The target is the Mu-like prophage FluMu DNA-binding protein Ner, from Enterobacterales.

Target sequence: MDWSRARIVMALHEKKWSLRRLSTHHGYSDPTTLKVALDRPWKKGERLIAEAIGVHPDVIWPSRYSEKDHFAQNN

Starting minibinder: SINLDENLSADDLDKIFKGKFSEKTIKKIAKKVAKKMEEKGEATEEVKSFLKMIKDKDSYEDLIDVLVAFAKDFMSNEEIIEILKSQ

Modelled complex:
């Protein structure tokens, strides 16, 4: 069960981050860059957000990191 | 010119809220979102945390990011459109 947008934003706030400040902190010229990870799969953005919260990305987005989807193809 | 229809994305909401409403109006909309959270059975602690974030925000853009995230989680596109029409 993926974390909701609200839960992610709340967890960042507790760590004194906003998505905008985290984006500029990591060198992105567009402060809306990391917000994209809330809407669509993006491995790097997910890792940066999860690092700021202090968990692995698969805790936040289990559906995006399910090994079962890869194993369902069975090779 | 964003149309208010069933395909309203978080990105669309960002554009609608940003630059169209005062910070005072955004906080008023946030209180309506909080009421929807309560009506849907969200825990009192979660509602209080949302309102604290709205109160504590440093910038208008951060306020919009918080508002959009919570509106998308707790409201249908139809409910969002109704709030926007009332403004």
């Amino acid at each position: 069960m993926d974390w909701s947008r609200a839960r992610i934003v709340m967890a960042l706030h507790e760590k004194k981050w906003s998505l905008r400040r985290l984006s500029t902190h990591h060198g992105y010229s567009d402060p809306t860059t990391l917000k994209v990870a809330l809407d669509r799969p993006w491995k790097k953005g997910e890792r940066l957000i999860a690092e700021a919260i202090g968990v692995h990305p698969d805790v936040i987005w289990p559906s995006r990191y399910s090994e079962k989807d890869h194993f369902a193809q069975n090779n | 010119s964003i149309n208010l229809d069933e395909n309203l994305s978080a990105d669309d909401l960002d554009k609608i809220f940003k630059g169209k409403f005062s910070e005072k109006t955004i906080k008023k909309i946030a209180k309506k979102v909080a009421k929807k959270m309560e009506e849907k059975g969200e825990a009192t602690e979660e509602v209080k945390s949302f309102l604290k974030m709205i109160k504590d925000k440093d910038s208008y853009e951060d306020l919009i990011d918080v508002l959009v995230a919570f509106a998308k989680d707790f409201m249908s596109n139809e409910e969002i459109i109704e709030i926007l029409k009332s403004q």

All structures and binding changes here are computed predictions, not measurements.

## Round 1

Do the binder substitutions p.Lys20Glu, p.Glu61Phe and p.Glu82Lys help or harm binding?

Result: They are predicted to harm it greatly. Originally, Glu61 on helix 4 rests against target Arg20, while positions 20 and 82 make no lasting contact. The variant cannot be placed reliably, leaving the cause unclear. The starting design remains the template, which changes only when a variant improves on it.

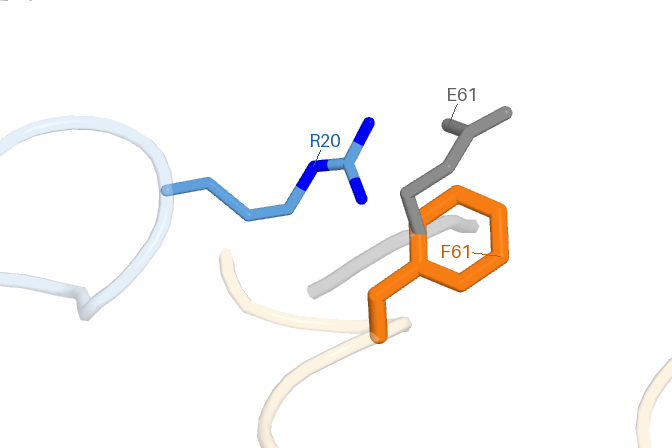
Binder p.Glu61Phe beside target Arg20, with the old side chain gray, the new one orange and target residues blue. Here and below, any dashes link polar atoms that lie close in one sampled model; a bond that most other predictions lack is treated as absent in the text.

## Round 2

Might the p.Ser59Asp variant bind more poorly?

Result: Yes, poorer binding is expected. Neither residue at this loop position holds a target contact, yet the binder shifts. Its Asp14 gains a salt bridge to target Arg20, while its Ser49 leaves target Met10. The effect is probably indirect.

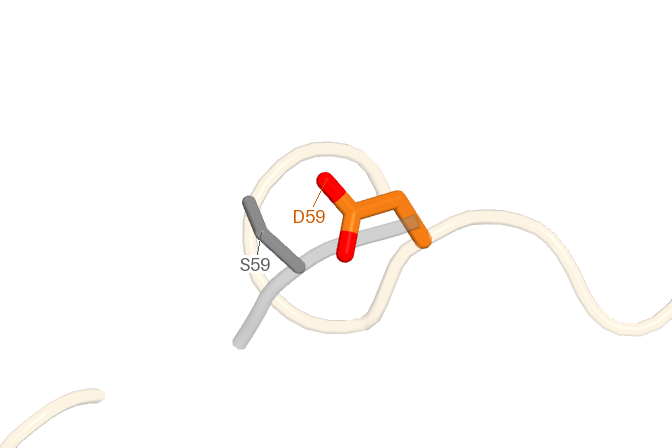
Binder p.Ser59Asp, with no target residue near enough to draw.

## Round 3

How does p.Lys18Trp rate as a modification?

Result: Harmful to binding, most likely. Loop residue Lys18 has no steady partner, whereas tryptophan lies against target Arg20. The binder moves and forms new salt bridges, but its Asp73 stops packing against target Ala6. Accommodating the bulky ring may cost more than these additions repay.

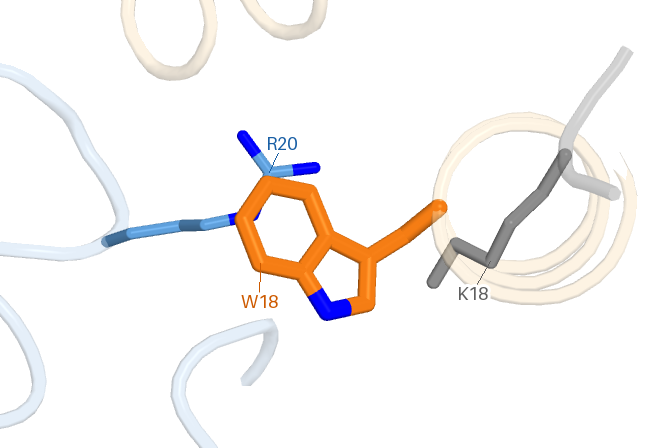
Binder p.Lys18Trp beside target Arg20.

## Round 4

Do p.Asp14Leu and p.Phe70Lys reduce binding?

Result: Yes, sharply, according to the prediction. In the template, Asp14 on helix 1 forms a salt bridge with target Lys35, and Phe70 on helix 4 covers target Ala6 and Met10. No dependable pose emerges. Losing the charge pair or putting a charge on a nonpolar patch could each be responsible.

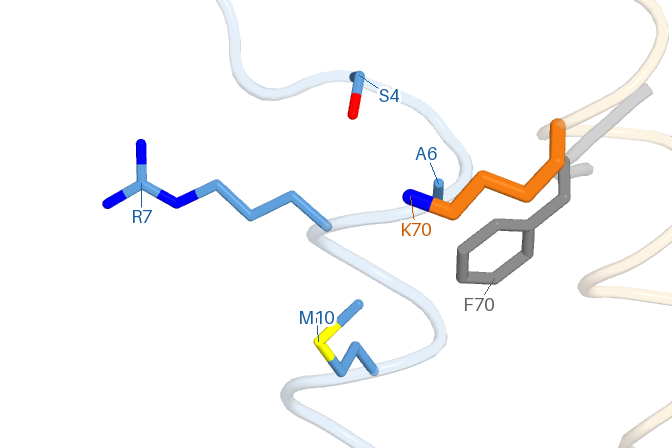
Binder p.Phe70Lys, overlaid on the template pose, near target Ser4, Ala6, Arg7 and Met10.

## Round 5

How do p.Asp56Glu, p.Glu61Phe and p.Lys72Met affect the favourability of binding?

Result: Predicted favourability goes up. On helix 4, Met72 packs against target Arg5, which Lys72 only grazes, plausibly because methionine offers similar reach without a repelling charge. Phe61 keeps the contact with target Arg20, and position 56 on helix 3 shows no steady contact. Individual credit is unresolved, but Phe61 evidently need not cause the loss seen in round 1. All three enter the template.

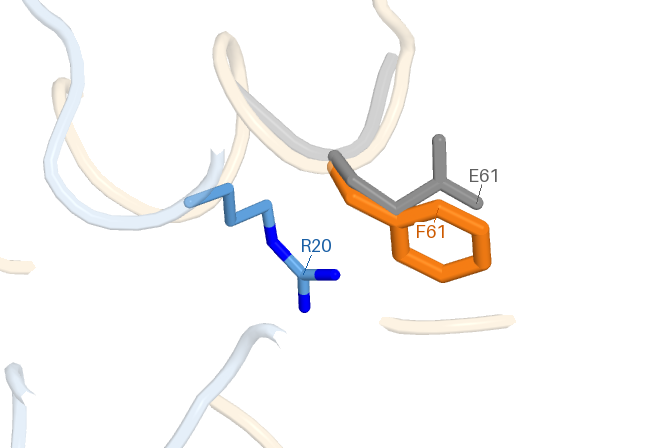
Binder p.Glu61Phe beside target Arg20.

## Round 6

Should a variant with p.Lys18Asp and p.Asp65Arg keep, gain or lose binding?

Result: It is likely to lose a great deal. Template Lys18 sits near the like-charged target Arg20, and Asp65 on helix 4 pairs with target Lys35. The variant has no trustworthy pose. Any relief at position 18 may be outweighed by arginine facing a positive surface.

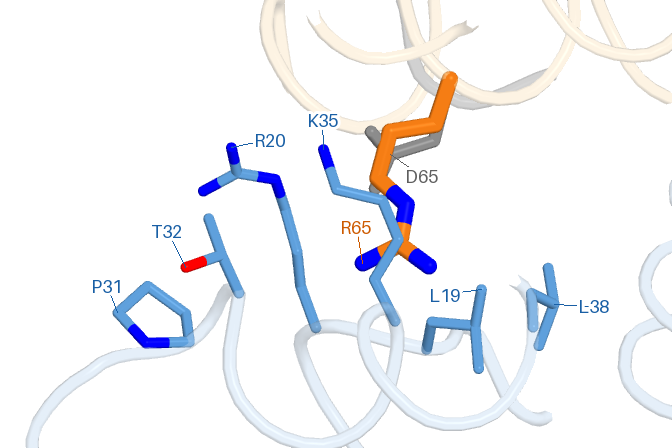
Binder p.Asp65Arg, overlaid on the template pose, near target residues including Arg20 and Lys35.

## Round 7

Do p.Asp14Ala, p.Ser49Lys and p.Lys57Arg help or harm binding?

Result: They harm predicted binding. Ala14 merely brushes target Lys35, giving up the salt bridge, and loop residue Arg57 drops the hydrogen bond from Lys57 to target His13. Lys49 retains contact with target Met10 and pairs with target Glu14, apparently too little compensation.

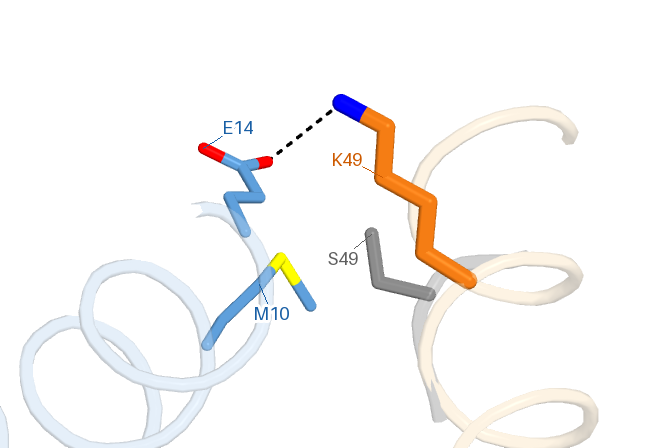
Binder p.Ser49Lys beside target Met10 and Glu14.

## Round 8

Might the p.Ser49Val variant bind more poorly?

Result: No; it is predicted to bind better. Both serine and valine on helix 3 pack against target Met10, but valine's branched hydrocarbon probably suits methionine better than a small hydroxyl-bearing side chain does. This substitution earns the credit alone and joins the template.

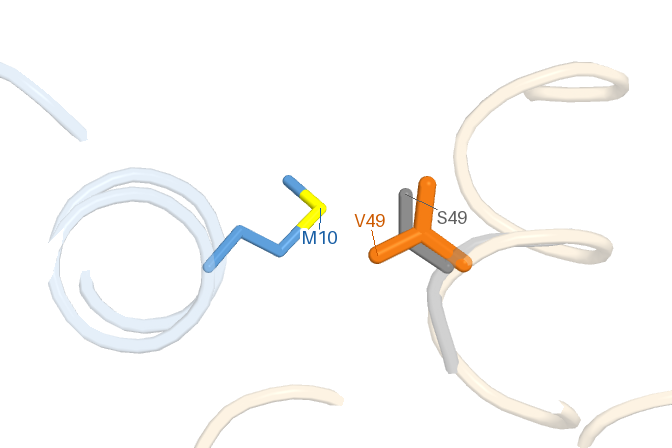
Binder p.Ser49Val beside target Met10.

## Round 9

How do p.Ala10Gln, p.Glu46Ala and p.Asp73Asn rate together?

Result: Very harmful to binding, most likely. Template Ala10 skims target Arg5 and Asp39, and Glu46 touches target Met10. Asp73 on helix 4 hydrogen-bonds to target Ser4 and the backbone of target Arg5 and Ala6. Carboxylates suit such exposed amides at the start of a helix, so neutral asparagine may hold less well. Without a credible pose, that remains conjecture.

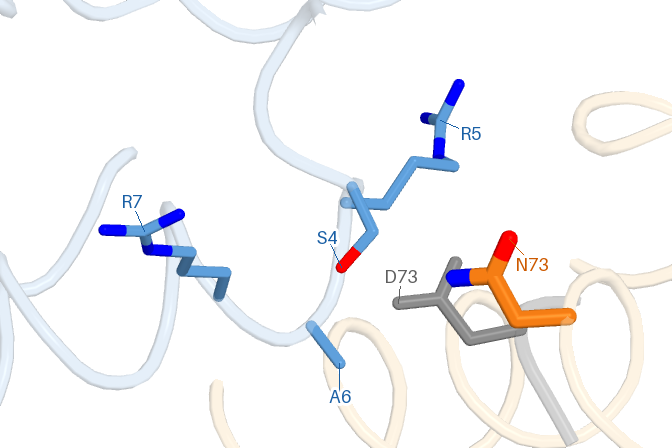
Binder p.Asp73Asn, overlaid on the template pose, near target Ser4, Arg5, Ala6 and Arg7.

## Round 10

Do p.Lys36Arg and p.Leu63Asp reduce binding?

Result: Yes, a large reduction is predicted. Neither Lys36 on helix 2 nor Leu63 on helix 4 steadily touches the target, and the variant's placement is uncertain. If Leu63 supports the binder's core, a charge there could disrupt the fold.

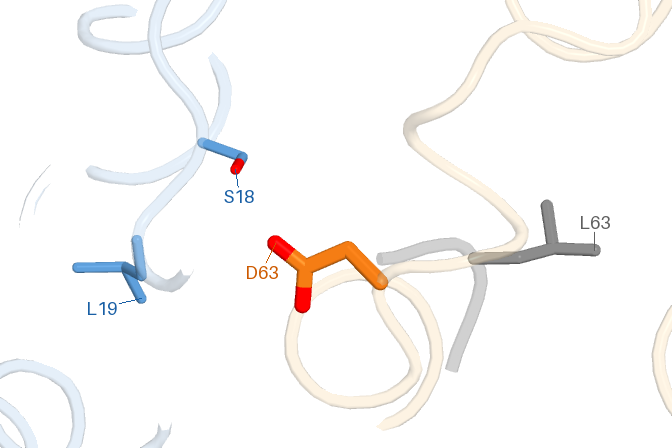
Binder p.Leu63Asp, overlaid on the template pose, near target Ser18 and Leu19.

## Round 11

How do p.Ala10Leu and p.Asp65Glu affect the favourability of binding?

Result: Computed favourability falls steeply. Leu10 on helix 1 reaches further than alanine, packing against target Arg5, Lys35 and Leu38. Glu65 abandons target Lys35 for target His13, Ser18, Leu19 and Arg20. Meanwhile, binder Met53 loses target Val9, and binder Phe70 loses target Met10. The longer side chains seem to gain contacts at the expense of central nonpolar packing.

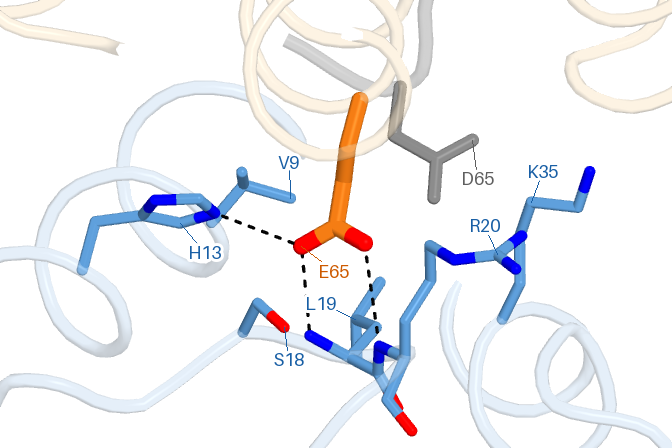
Binder p.Asp65Glu among target residues including His13, Ser18, Leu19, Arg20 and Lys35.

## Round 12

Should a variant with p.Asp11Tyr, p.Ala69Asn and p.Phe70Met keep, gain or lose binding?

Result: A heavy loss is likely. Template Asp11 has no regular partner, but Ala69 on helix 4 fits against target Arg5 and Val9, beside Phe70 on target Ala6 and Met10. No convincing pose is found. Larger, polar asparagine may crowd this patch, and methionine lacks phenylalanine's broad face.

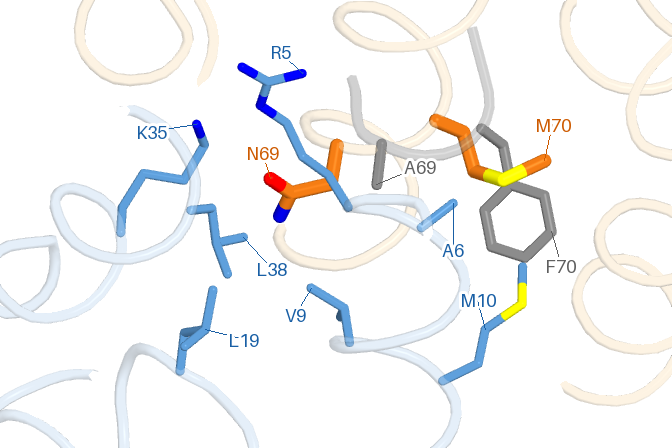
Binder p.Ala69Asn and p.Phe70Met, overlaid on the template pose, near target residues including Arg5, Ala6, Val9 and Met10.

## Round 13

Do p.Asp11Val, p.Phe61Val and p.Phe70Met help or harm binding?

Result: They are expected to harm it badly. Val11 on helix 1 newly meets target Lys35 and Val36, and Val61 still touches target Arg20. Met70 keeps target Ala6 but loses Met10. As the binder shifts, its Met53 also leaves target Val9 and Met10, again suggesting that this patch matters.

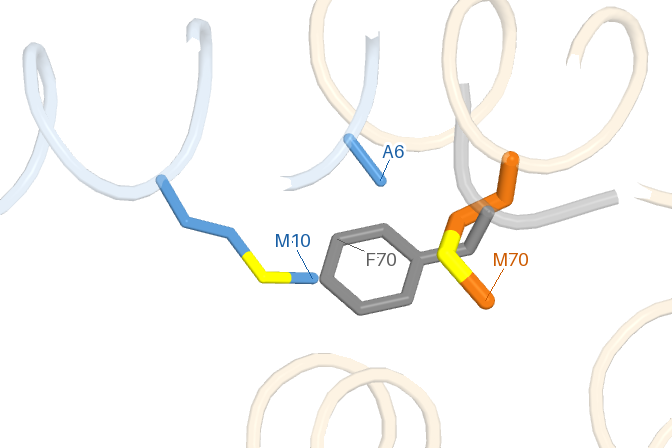
Binder p.Phe70Met beside target Ala6 and Met10.

## Round 14

Might a variant with p.Val49Glu, p.Ala69Gly and p.Phe70Trp bind more poorly?

Result: Yes, much poorer binding is expected. Glu49 still touches target Met10 but brings a like charge near target Glu14. Gly69, lacking a side chain, loses target Val9 and scarcely reaches Arg5. Trp70 retains only target Ala6. The pose changes, breaking the hydrogen bond from binder Asp73 to target Ser4. Any of the three could contribute.

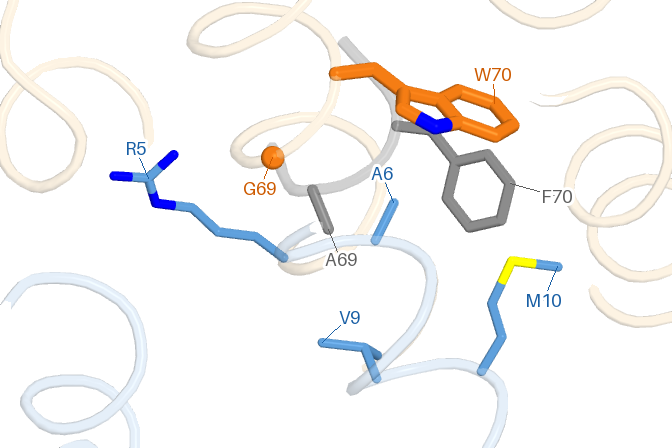
Binder p.Ala69Gly and p.Phe70Trp near target Arg5, Ala6, Val9 and Met10.

## Round 15

How does p.Gln87Asn rate as a modification?

Result: Harmful to binding, most likely. The binder's C-terminal residue has no stable target contact in either form, so the contacts offer no explanation.

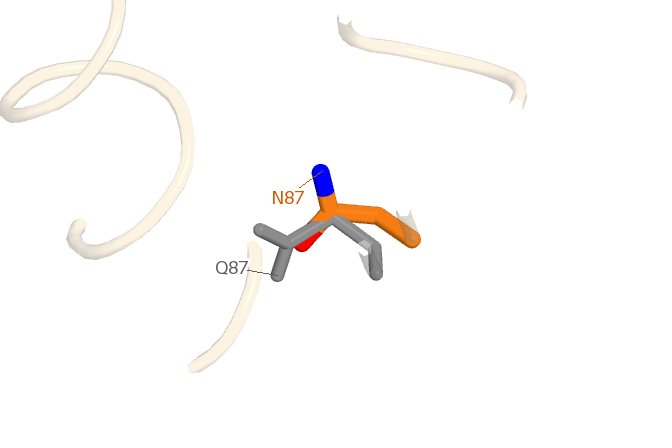
Binder p.Gln87Asn, with no target residue near enough to draw.

## Round 16

Do p.Phe17Leu and p.Lys57Ile reduce binding?

Result: No, they increase predicted binding. Position 17 on helix 1 makes no steady contact either way. Lys57 has no lasting partner in this template, and Ile57 just brushes target His13. Binder Met72 loses its packing on target Arg5, and binder Lys18 approaches the like-charged target Lys35. These contacts hardly explain the gain, but both substitutions enter the template.

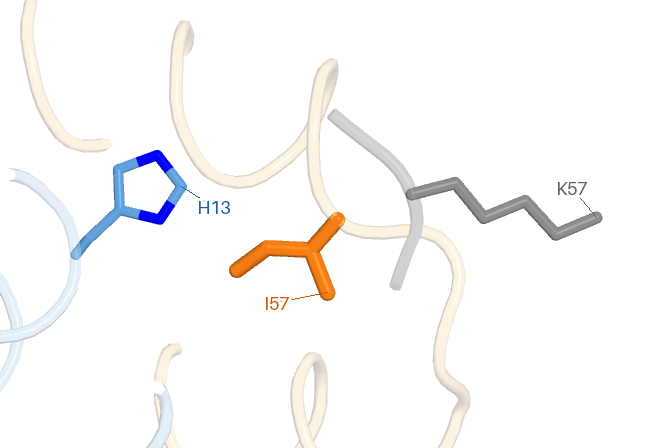
Binder p.Lys57Ile beside target His13.

## What the target wants

The best design carries p.Phe17Leu, p.Ser49Val, p.Asp56Glu, p.Lys57Ile, p.Glu61Phe and p.Lys72Met. It has a confidently modelled interface and is predicted to bind far better than the starting design.

Final sequence: SINLDENLSADDLDKILKGKFSEKTIKKIAKKVAKKMEEKGEATEEVKVFLKMIKEIDSYFDLIDVLVAFAMDFMSNEEIIEILKSQ

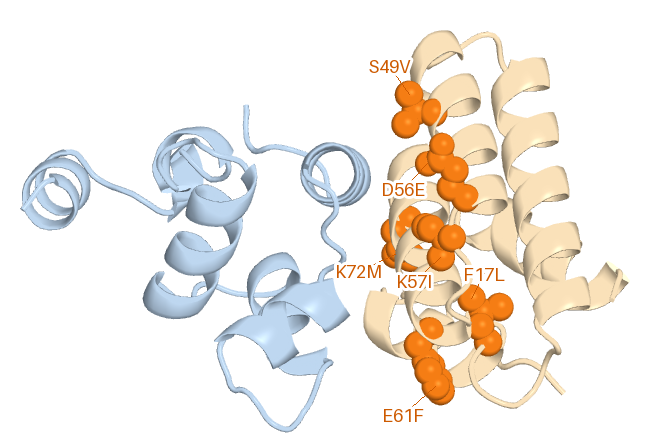
The final complex, with the target pale blue, the binder pale orange and side chains that differ from the start as orange spheres.

The predictions favor close nonpolar packing over target Ala6, Val9 and Met10, supplied by binder Val49, Met53, Ala69 and Phe70. Valine at 49 is the only gain isolated to one substitution. Small alanine at 69 and phenylalanine at 70 appear preferable, although their replacements are tested only in combinations.

Around that patch, the predictions favor aspartates at binder positions 14 and 65 to pair with target Lys35, and at 73 to engage target Ser4 and the adjoining backbone, again on evidence from combinations. At the edge, binder Phe61 rests on target Arg20, while binder Glu56 and Asp62 hydrogen-bond to target His13 and Ser18, respectively.

They disfavor charges at binder positions 49, 63 and 70, replacing those three aspartates, and extra bulk at 10 or 18. New peripheral contacts do not appear to repay the loss of packing on target Val9 and Met10.